Designing a minibinder against a Priestia DUF4352 protein

The target is a DUF4352 domain-containing protein from Priestia, possibly just one domain of it: MAPVSRVAQEDETDDRLAFGERSKHGQYYVSTTDAQFYPVKGAKQVNTQYIVVSVQFQRTPNEHSTVVLNDTTFTLQDTVTHQTYEPSDGGNLEMETPYILWTAFSSPSLSDDEPINLDVAFRIPKKANHTYNLLITQQSERADVFKFEEAKQNY

The starting design is a 91-residue helical minibinder: SEEERKREEKVKYLRQAVVILMSDGLKPDKRRENINYLVKVVAKVFGIDEEKYAKEVFEVFEKEISGEEELSKDELVEKLLKIAYKVKGEQ

Here is the predicted structure of the unmutated complex.
């Protein structure tokens, strides 16, 4: 009778992807390259903030067709509370350089091998020392999990 | 120099924005919307008047926006940059 809980724990691997590590989603690769915190515009006393995650997509080398990305979903997960968040349109995002957010696109696609880099924003509670995962899902299949051990504070 | 570094960052940002927005809107009618969004983004990054920049951009790209001519990523970047510095110099 094997000690199942101990073996399961030792078989537990961190399958989460770090910044720059690519996951293959059939026709394309996806990776995260950066994550940063930003204040809510004009309301620095609120208990929420934005996290903006930079995501790169690139068509696989053997793919010759246009790859449509609009079935891709993003979910942010707080690793401490297990609370999840959906992307924000960033309407109150206060920043010097505007981001081009995923939510601004209607039909994002990959029509050549040039990578595209775009940002996904989430409005989240301010929490000291919390870390997050970004879950990227295509067509409700099992999500790829991207970890952010530290995100840069921009305020 | 710090000024040259900041300029290079703006140009890199402009190219990334163009690549991203030209990758949206497989339908022809999205071209105008994406160019208008690029105008907003570039005007903010370069610190120039959005309305004046839009007017110049849409005049230069009239045929491409209407669909009469193809819209090249590299050509868009080059011309958006030229117009941005022109408008900035007039301020």
């Amino acid at each position: 009778m094997a000690p199942v809980s101990r073996v399961a724990q030792e078989d537990e691997t961190d399958d989460r992807l770090a910044f720059g590590e690519r996951s293959k989603h059939g026709q394309y690769y996806v990776s995260t390259t950066d994550a940063q915190f930003y204040p809510v515009k004009g309301a620095k006393q609120v208990n929420t903030q934005y996290i903006v995650v930079s995501v790169q997509f690139q068509r696989t080398p053997n793919e010759h067709s246009t790859v449509v990305l609009n079935d891709t979903t993003f979910t942010l997960q707080d690793t401490v509370t297990h609370q999840t968040y959906e992307p924000s349109d960033g309407g109150n995002l206060e920043m010097e350089t505007p981001y081009i957010l995923w939510t601004a696109f209607s039909s994002p696609s990959l029509s050549d091998d040039e990578p595209i880099n775009l940002d996904v924003a989430f409005r989240i509670p301010k929490k000291a020392n919390h870390t997050y995962n970004l879950l990227i899902t295509q067509q409700s299949e099992r999500a790829d999990v991207f970890k952010f051990e530290e995100a840069k504070q921009n305020y | 120099s710090e000024e040259e570094r900041k300029r290079e960052e703006k140009v890199k940002y402009l190219r990334q924005a163009v690549v991203i927005l030209m990758s949206d809107g497989l339908k022809p009618d999205k071209r105008r919307e994406n160019i208008n969004y690029l105008v907003k983004v570039v005007a903010k990054v370069f610190g120039i008047d959005e309305e004046k920049y839009a007017k110049e951009v849409f005049e230069v790209f009239e045929k491409e926006i209407s669909g009469e001519e193809e819209l090249s990523k590299d050509e868009l970047v080059e011309k958006l940059l030229k117009i941005a510095y022109k408008v900035k110099g007039e301020q």

The site lies mainly along a loop-rich stretch of the target, from M95 to D119, that mixes hydrophobic residues, serines and acidic side chains. All structures and binding effects here come from computation, not experiment. Each mutant is compared with its parent, the top-ranked design at that point. Substitutions are always in the binder.

1. Problem: The starting design has no reliable placement on the target, so its contacts are unknown. What do V19F and S23Y do in helix 1? Solution: The mutant ranks lower and is discarded. It cannot be placed reliably either, leaving no contacts to explain the result.

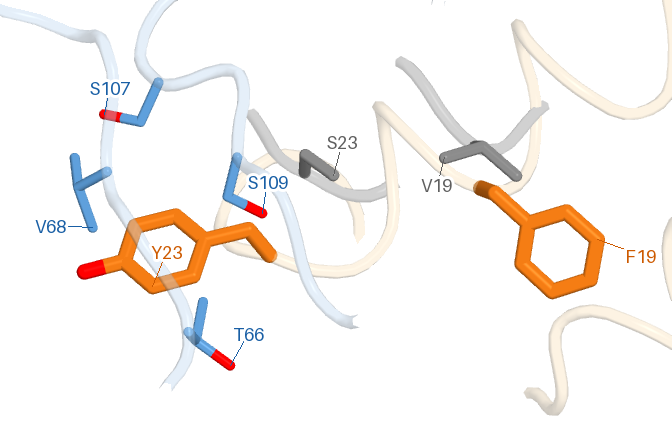
V19F and S23Y near target T66, V68, S107 and S109, with the old binder overlaid on the new pose, old side chains gray, new ones orange and target residues blue. Each close-up shows one of several predicted models, with close polar atoms joined by dashes; the text goes by what most predictions agree on, which may be fewer bonds.

2. Problem: What about Y13F, which removes a hydroxyl from helix 1 of the same unplaced design? Solution: It is predicted to bind better and becomes the parent. A defined pose emerges, with F13 against target P98, Y99 and I100. This largely hydrophobic patch probably suits a plain aromatic ring.

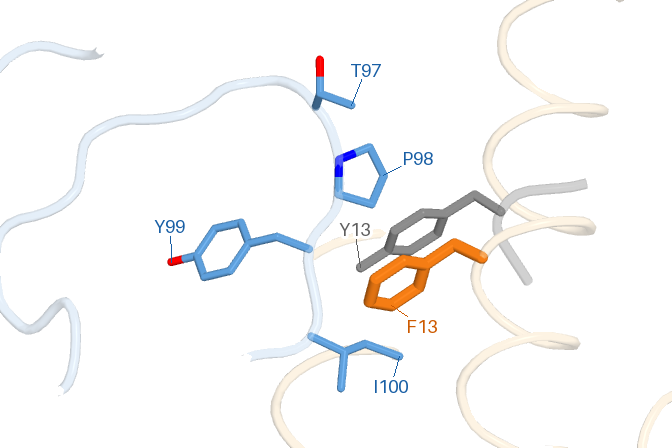
Y13F beside target T97, P98, Y99 and I100.

3. Problem: V19 touches target E114 and I116, D24 grazes F105 and S107, and N34 rests on F105. How do V19L, D24F and N34H fare? Solution: Predicted affinity increases, and all three are kept. F24 nestles among target W102, P108, I116 and L118, H34 hydrogen-bonds to the backbone of A104 and S106, and L19 meets D112 and E114. Trading a charge for a ring in hydrophobic surroundings plausibly helps, though the substitutions share the credit.

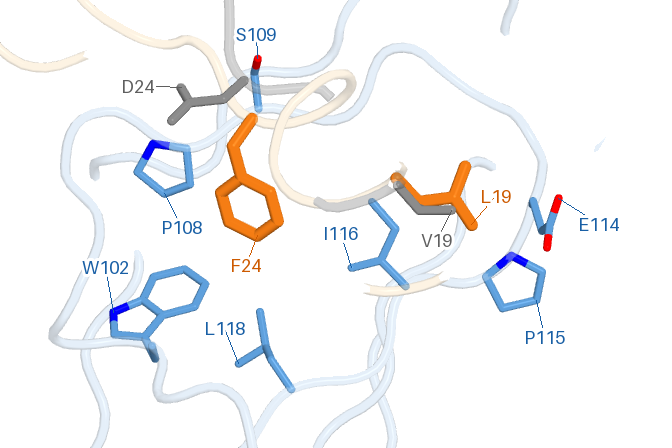
D24F and V19L with target W102, P108, E114, I116 and L118.

4. Problem: I20 contacts target I100, F105, I116 and L118, while loop residue P28 has no lasting partner. What follows from I20V and P28S? Solution: The pair is computed to be favorable and carries forward. V20 retains I100 and F105, while S28 and the binder's H34 gain hydrogen bonds to target S106. These may outweigh the contacts lost, including a bond from binder Q16 to the P115 backbone.

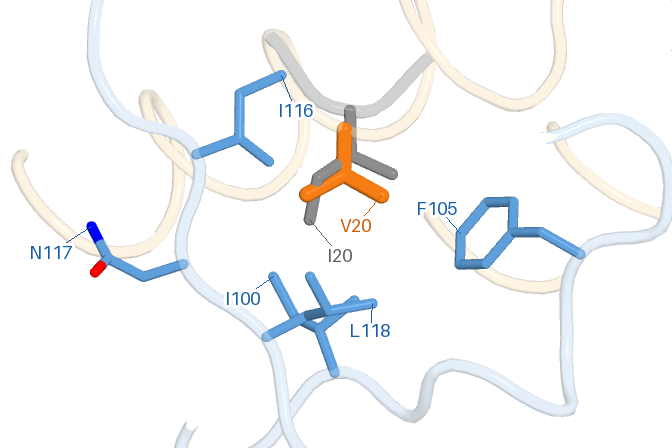
I20V among target I100, F105, I116 and L118.

5. Problem: K30 brushes target S106, and Y37 lies against I100, A104 and F105 while hydrogen-bonding to the L101 backbone. What happens with K30Y and Y37E? Solution: The mutant is predicted to bind much worse and is dropped. Y30 finds no partner, E37 keeps only F105, and hydrogen bonds to S106 are lost. A carboxylate is probably a poor replacement for a ring on this nonpolar surface.

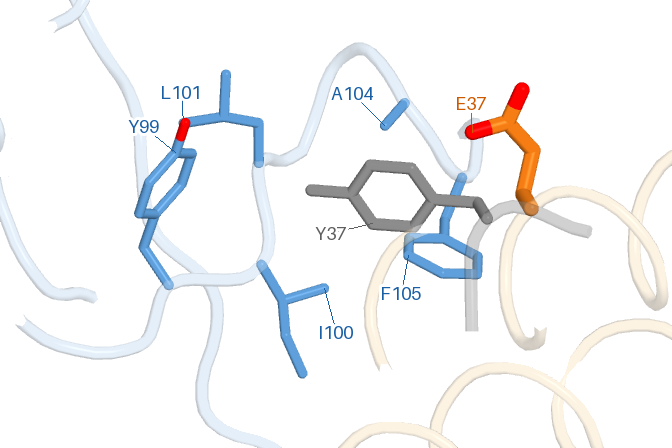
Y37E beside target I100, L101, A104 and F105.

6. Problem: F13 covers target P98, Y99 and I100, R15 forms a salt bridge with E114, and V41 skims Y99. How do F13Y, R15K and V41I compare? Solution: Predicted affinity decreases, so the parent stays. Y13 hydrogen-bonds to the P98 backbone and I41 reaches P98, but K15 loses the salt bridge. That loss may matter, as may the hydroxyl, whose removal was favorable in mutant 2.

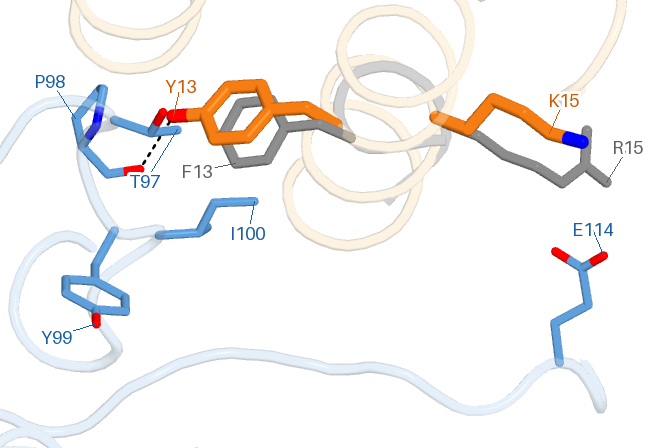
F13Y and R15K with target P98, Y99, I100 and E114.

7. Problem: V45 touches target P98, and G89 makes no persistent contact. What is the effect of V45A and G89S? Solution: They are predicted to be neutral and are not adopted. A45 still reaches P98 and S89 has no partner, suggesting that this contact needs little bulk.

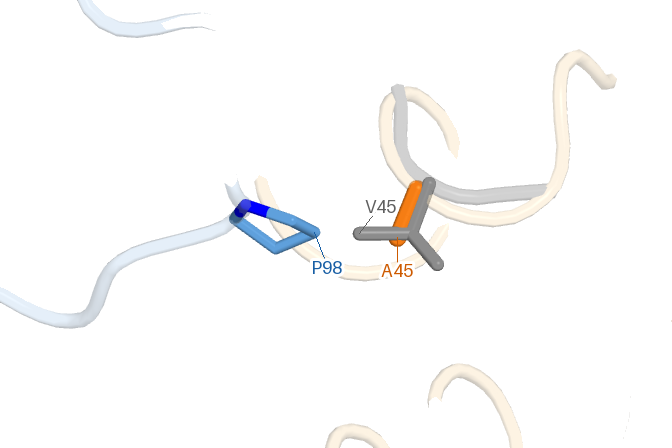
V45A beside target P98.

8. Problem: L19 meets target E114, L21 grazes F105, and F24 sits among L69, W102, F105, P108, I116 and L118. What do L19K, L21P and F24L do? Solution: The mutant ranks far lower and is rejected. It no longer has a dependable pose. Proline may disrupt helix 1, and leucine may underfill the pocket, but their effects cannot be separated here.

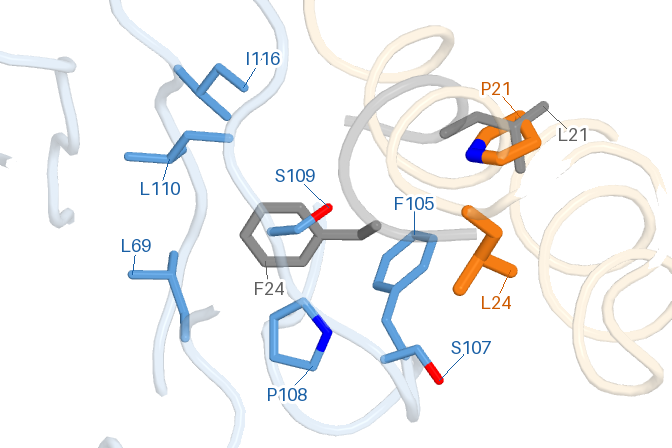
F24L and L21P overlaid on the parent's pose, near target L69, F105, P108 and I116.

9. Problem: L19 contacts target E114, V20 contacts I100 and F105, and V45 contacts P98. How do L19I, V20N and V45T fare? Solution: The set is computed to be strongly unfavorable and is left behind. I19 and T45 keep their partners, whereas N20 swaps hydrophobic packing for a hydrogen bond to the N117 backbone. That exchange is the likeliest cost, though binder S28 also loses its bond to S106.

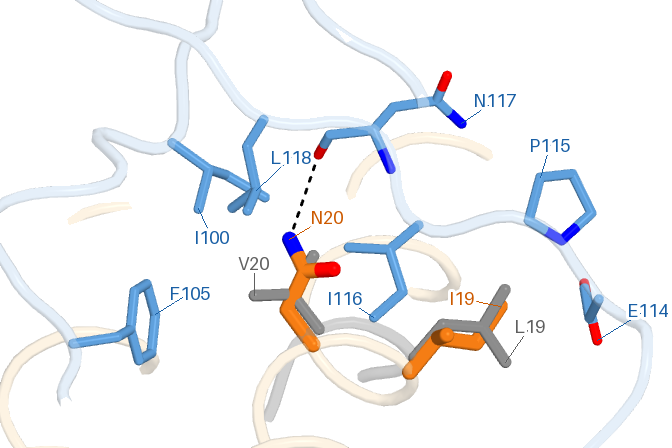
V20N and L19I with target I100, F105, E114 and N117.

10. Problem: R31, in helix 2, has no regular contact with the target. Does R31Y matter? Solution: The ranking is essentially unchanged, and the parent stays. Y31 does not engage the target either, which likely explains the indifference.

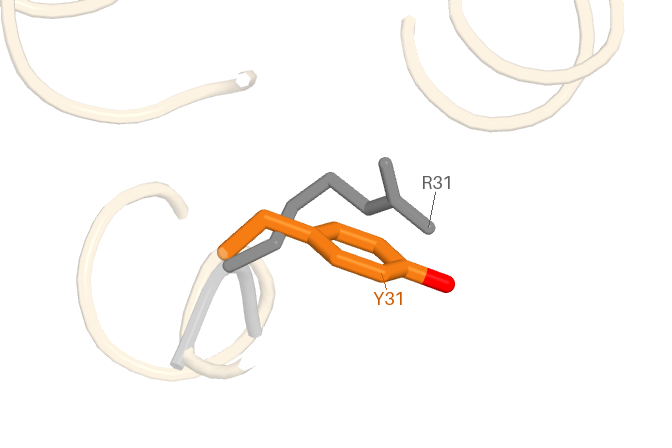
R31Y, with no target residue close enough to draw.

11. Problem: S23 hydrogen-bonds to target S109 through its backbone, and K30 lightly touches S106. What comes of S23L and K30H? Solution: Predicted affinity decreases sharply, and neither is kept. L23 gains S111, D112 and I116, and H30 rests on S106, but binder S28 and H34 lose hydrogen bonds to that serine. The added packing apparently cannot replace these polar contacts.

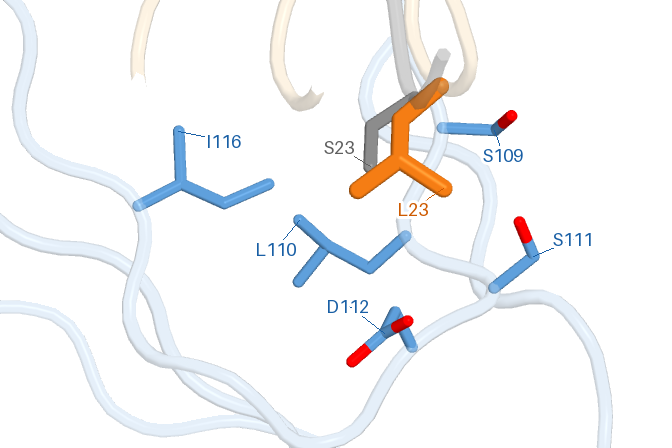
S23L beside target S109, S111, D112 and I116.

12. Problem: M22 grazes target S111, while Y37 engages I100, L101, A104 and F105. What about M22F with Y37R? Solution: The combination is predicted to be highly deleterious and is discarded. F22 has no partner, R37 loses I100 and the L101 hydrogen bond, and binder F24 slips off W102, I116 and L118. Together with mutant 5, this suggests that neither charge can stand in for tyrosine.

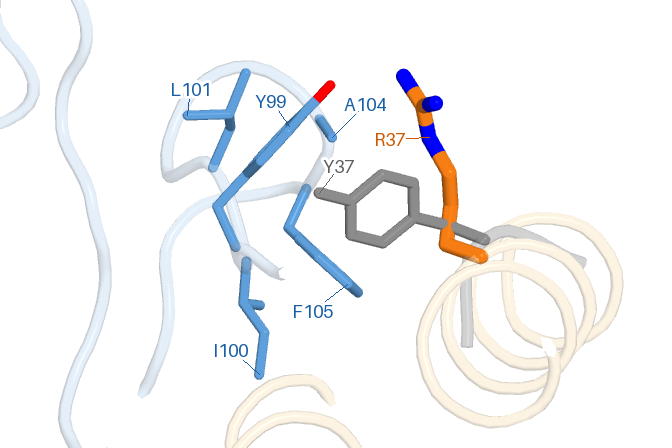
Y37R beside target I100, L101, A104 and F105.

13. Problem: L21 makes only glancing contact with target F105. What does L21K do alone? Solution: It is predicted to bind far worse, so leucine stays. K21 has no target partner, F24 loses W102, and hydrogen bonds to S106 break. So slight an original contact hardly explains this; L21 may instead support the binder's fold and position its neighbors.

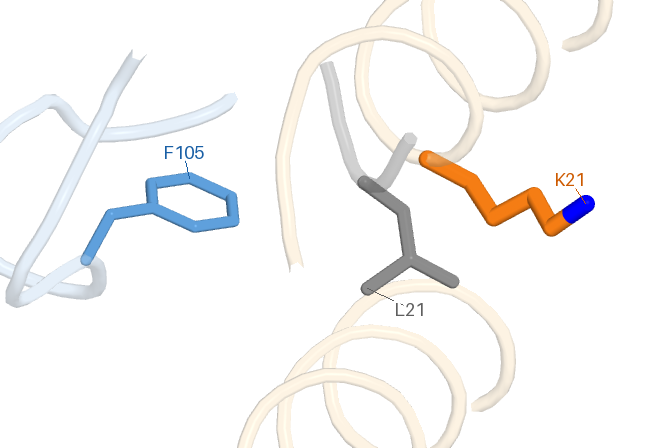
L21K near target F105.

14. Problem: M22 brushes target S111, and the backbone of S23 bonds to S109. How do M22F and S23E fare? Solution: The mutant ranks higher and becomes the parent. F22 makes no lasting contact. E23 preserves the S109 bonds, hydrogen-bonds to the side chain and backbone of S111, and touches I116. These gains seem to outweigh any repulsion from nearby target D112.

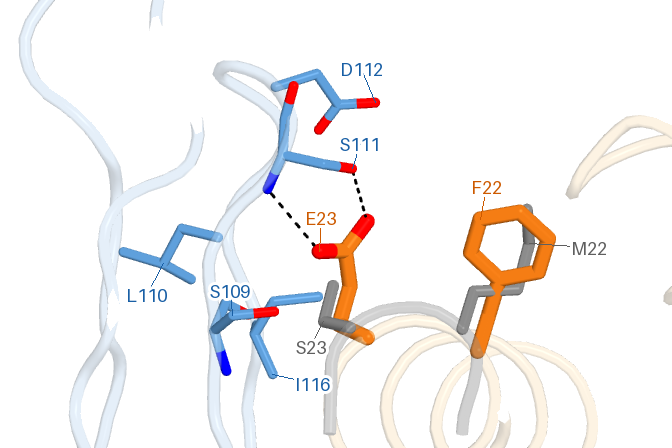
S23E and M22F with target S109, S111, D112 and I116.

15. Problem: E23 engages target S109, S111 and I116, close to the like-charged D112. What does the reversion E23S do with F22 still present? Solution: It is computed to be unfavorable, and glutamate stays. S23 holds only S109, while binder F24 and H34 lose bonds to the backbone of S107 and A104. This isolates a predicted benefit for E23, probably from its reach to S111.

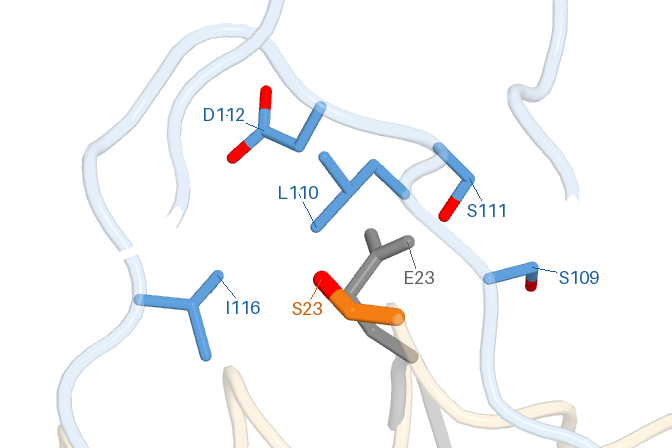
E23S beside target S109, S111, D112 and I116.

16. Problem: L19 touches target E114, and F24 occupies the pocket lined by L69, W102 and their neighbors. What follows from L19M and F24W? Solution: The mutant ranks much lower and is dropped. M19 keeps E114. W24 gains a hydrogen bond to the S109 backbone but loses L69 and the S107 backbone bond. The larger ring may not seat as well.

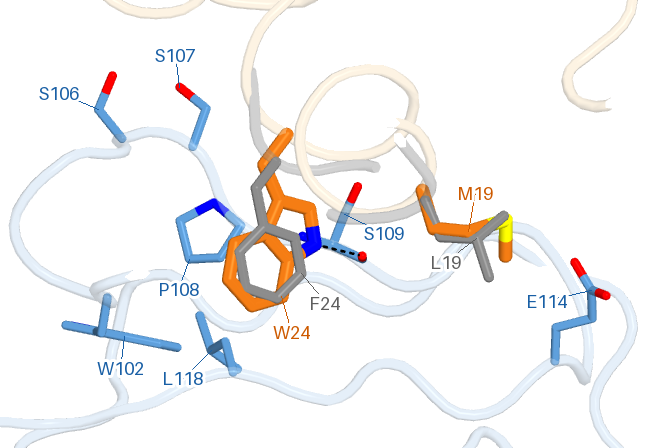
F24W and L19M with target W102, S107, P108, S109, E114 and L118.

17. Problem: F24 sits in that same pocket, and K40 has no consistent target partner. What do F24L and K40D do? Solution: Predicted affinity decreases steeply, and the parent is retained. D40 makes no contact, while L24 loses L69, W102, L118 and the S107 bond. Leucine probably leaves the pocket underfilled, although the charge reversal could contribute.

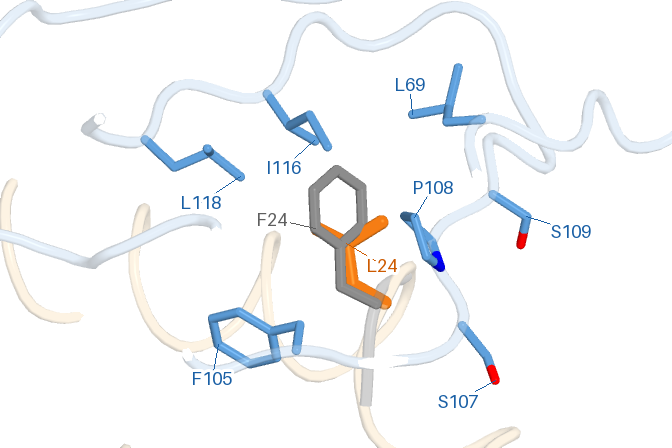
F24L among target L69, F105, P108, I116 and L118.

The best design is mutant 14, which carries Y13F, V19L, I20V, M22F, S23E, D24F, P28S and N34H. It ranks far above the start and has a confidently modelled interface: SEEERKREEKVKFLRQAVLVLFEFGLKSDKRREHINYLVKVVAKVFGIDEEKYAKEVFEVFEKEISGEEELSKDELVEKLLKIAYKVKGEQ

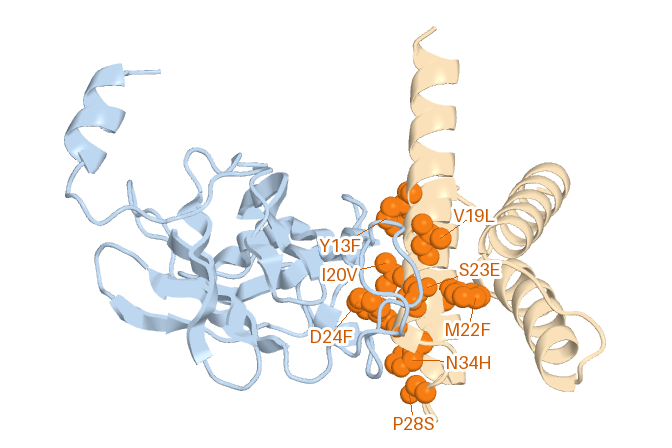
The final complex, with the target pale blue, the binder pale orange and side chains that differ from the start as orange spheres.

What does this target want? The predictions favor a hydrophobic center built from binder F24 in the pocket around target W102 and L118, F13 on P98 to I100, and V20 and Y37 against I100 and F105. Around it, they favor polar partners: E23 for target S111, S28 and H34 for S106, and R15 for E114. In the final model, binder Q16 also bonds to the N117 backbone and K73 pairs with D112.

The predictions argue for keeping leucine at binder position 21 and avoiding charge at 37, asparagine at 20, and leucine or tryptophan at 24. Positions 31, 45 and 89 appear more tolerant. Only F13, L21 and E23 have predicted advantages established by single substitutions; the other preferences are inferred from combined changes and modelled contacts.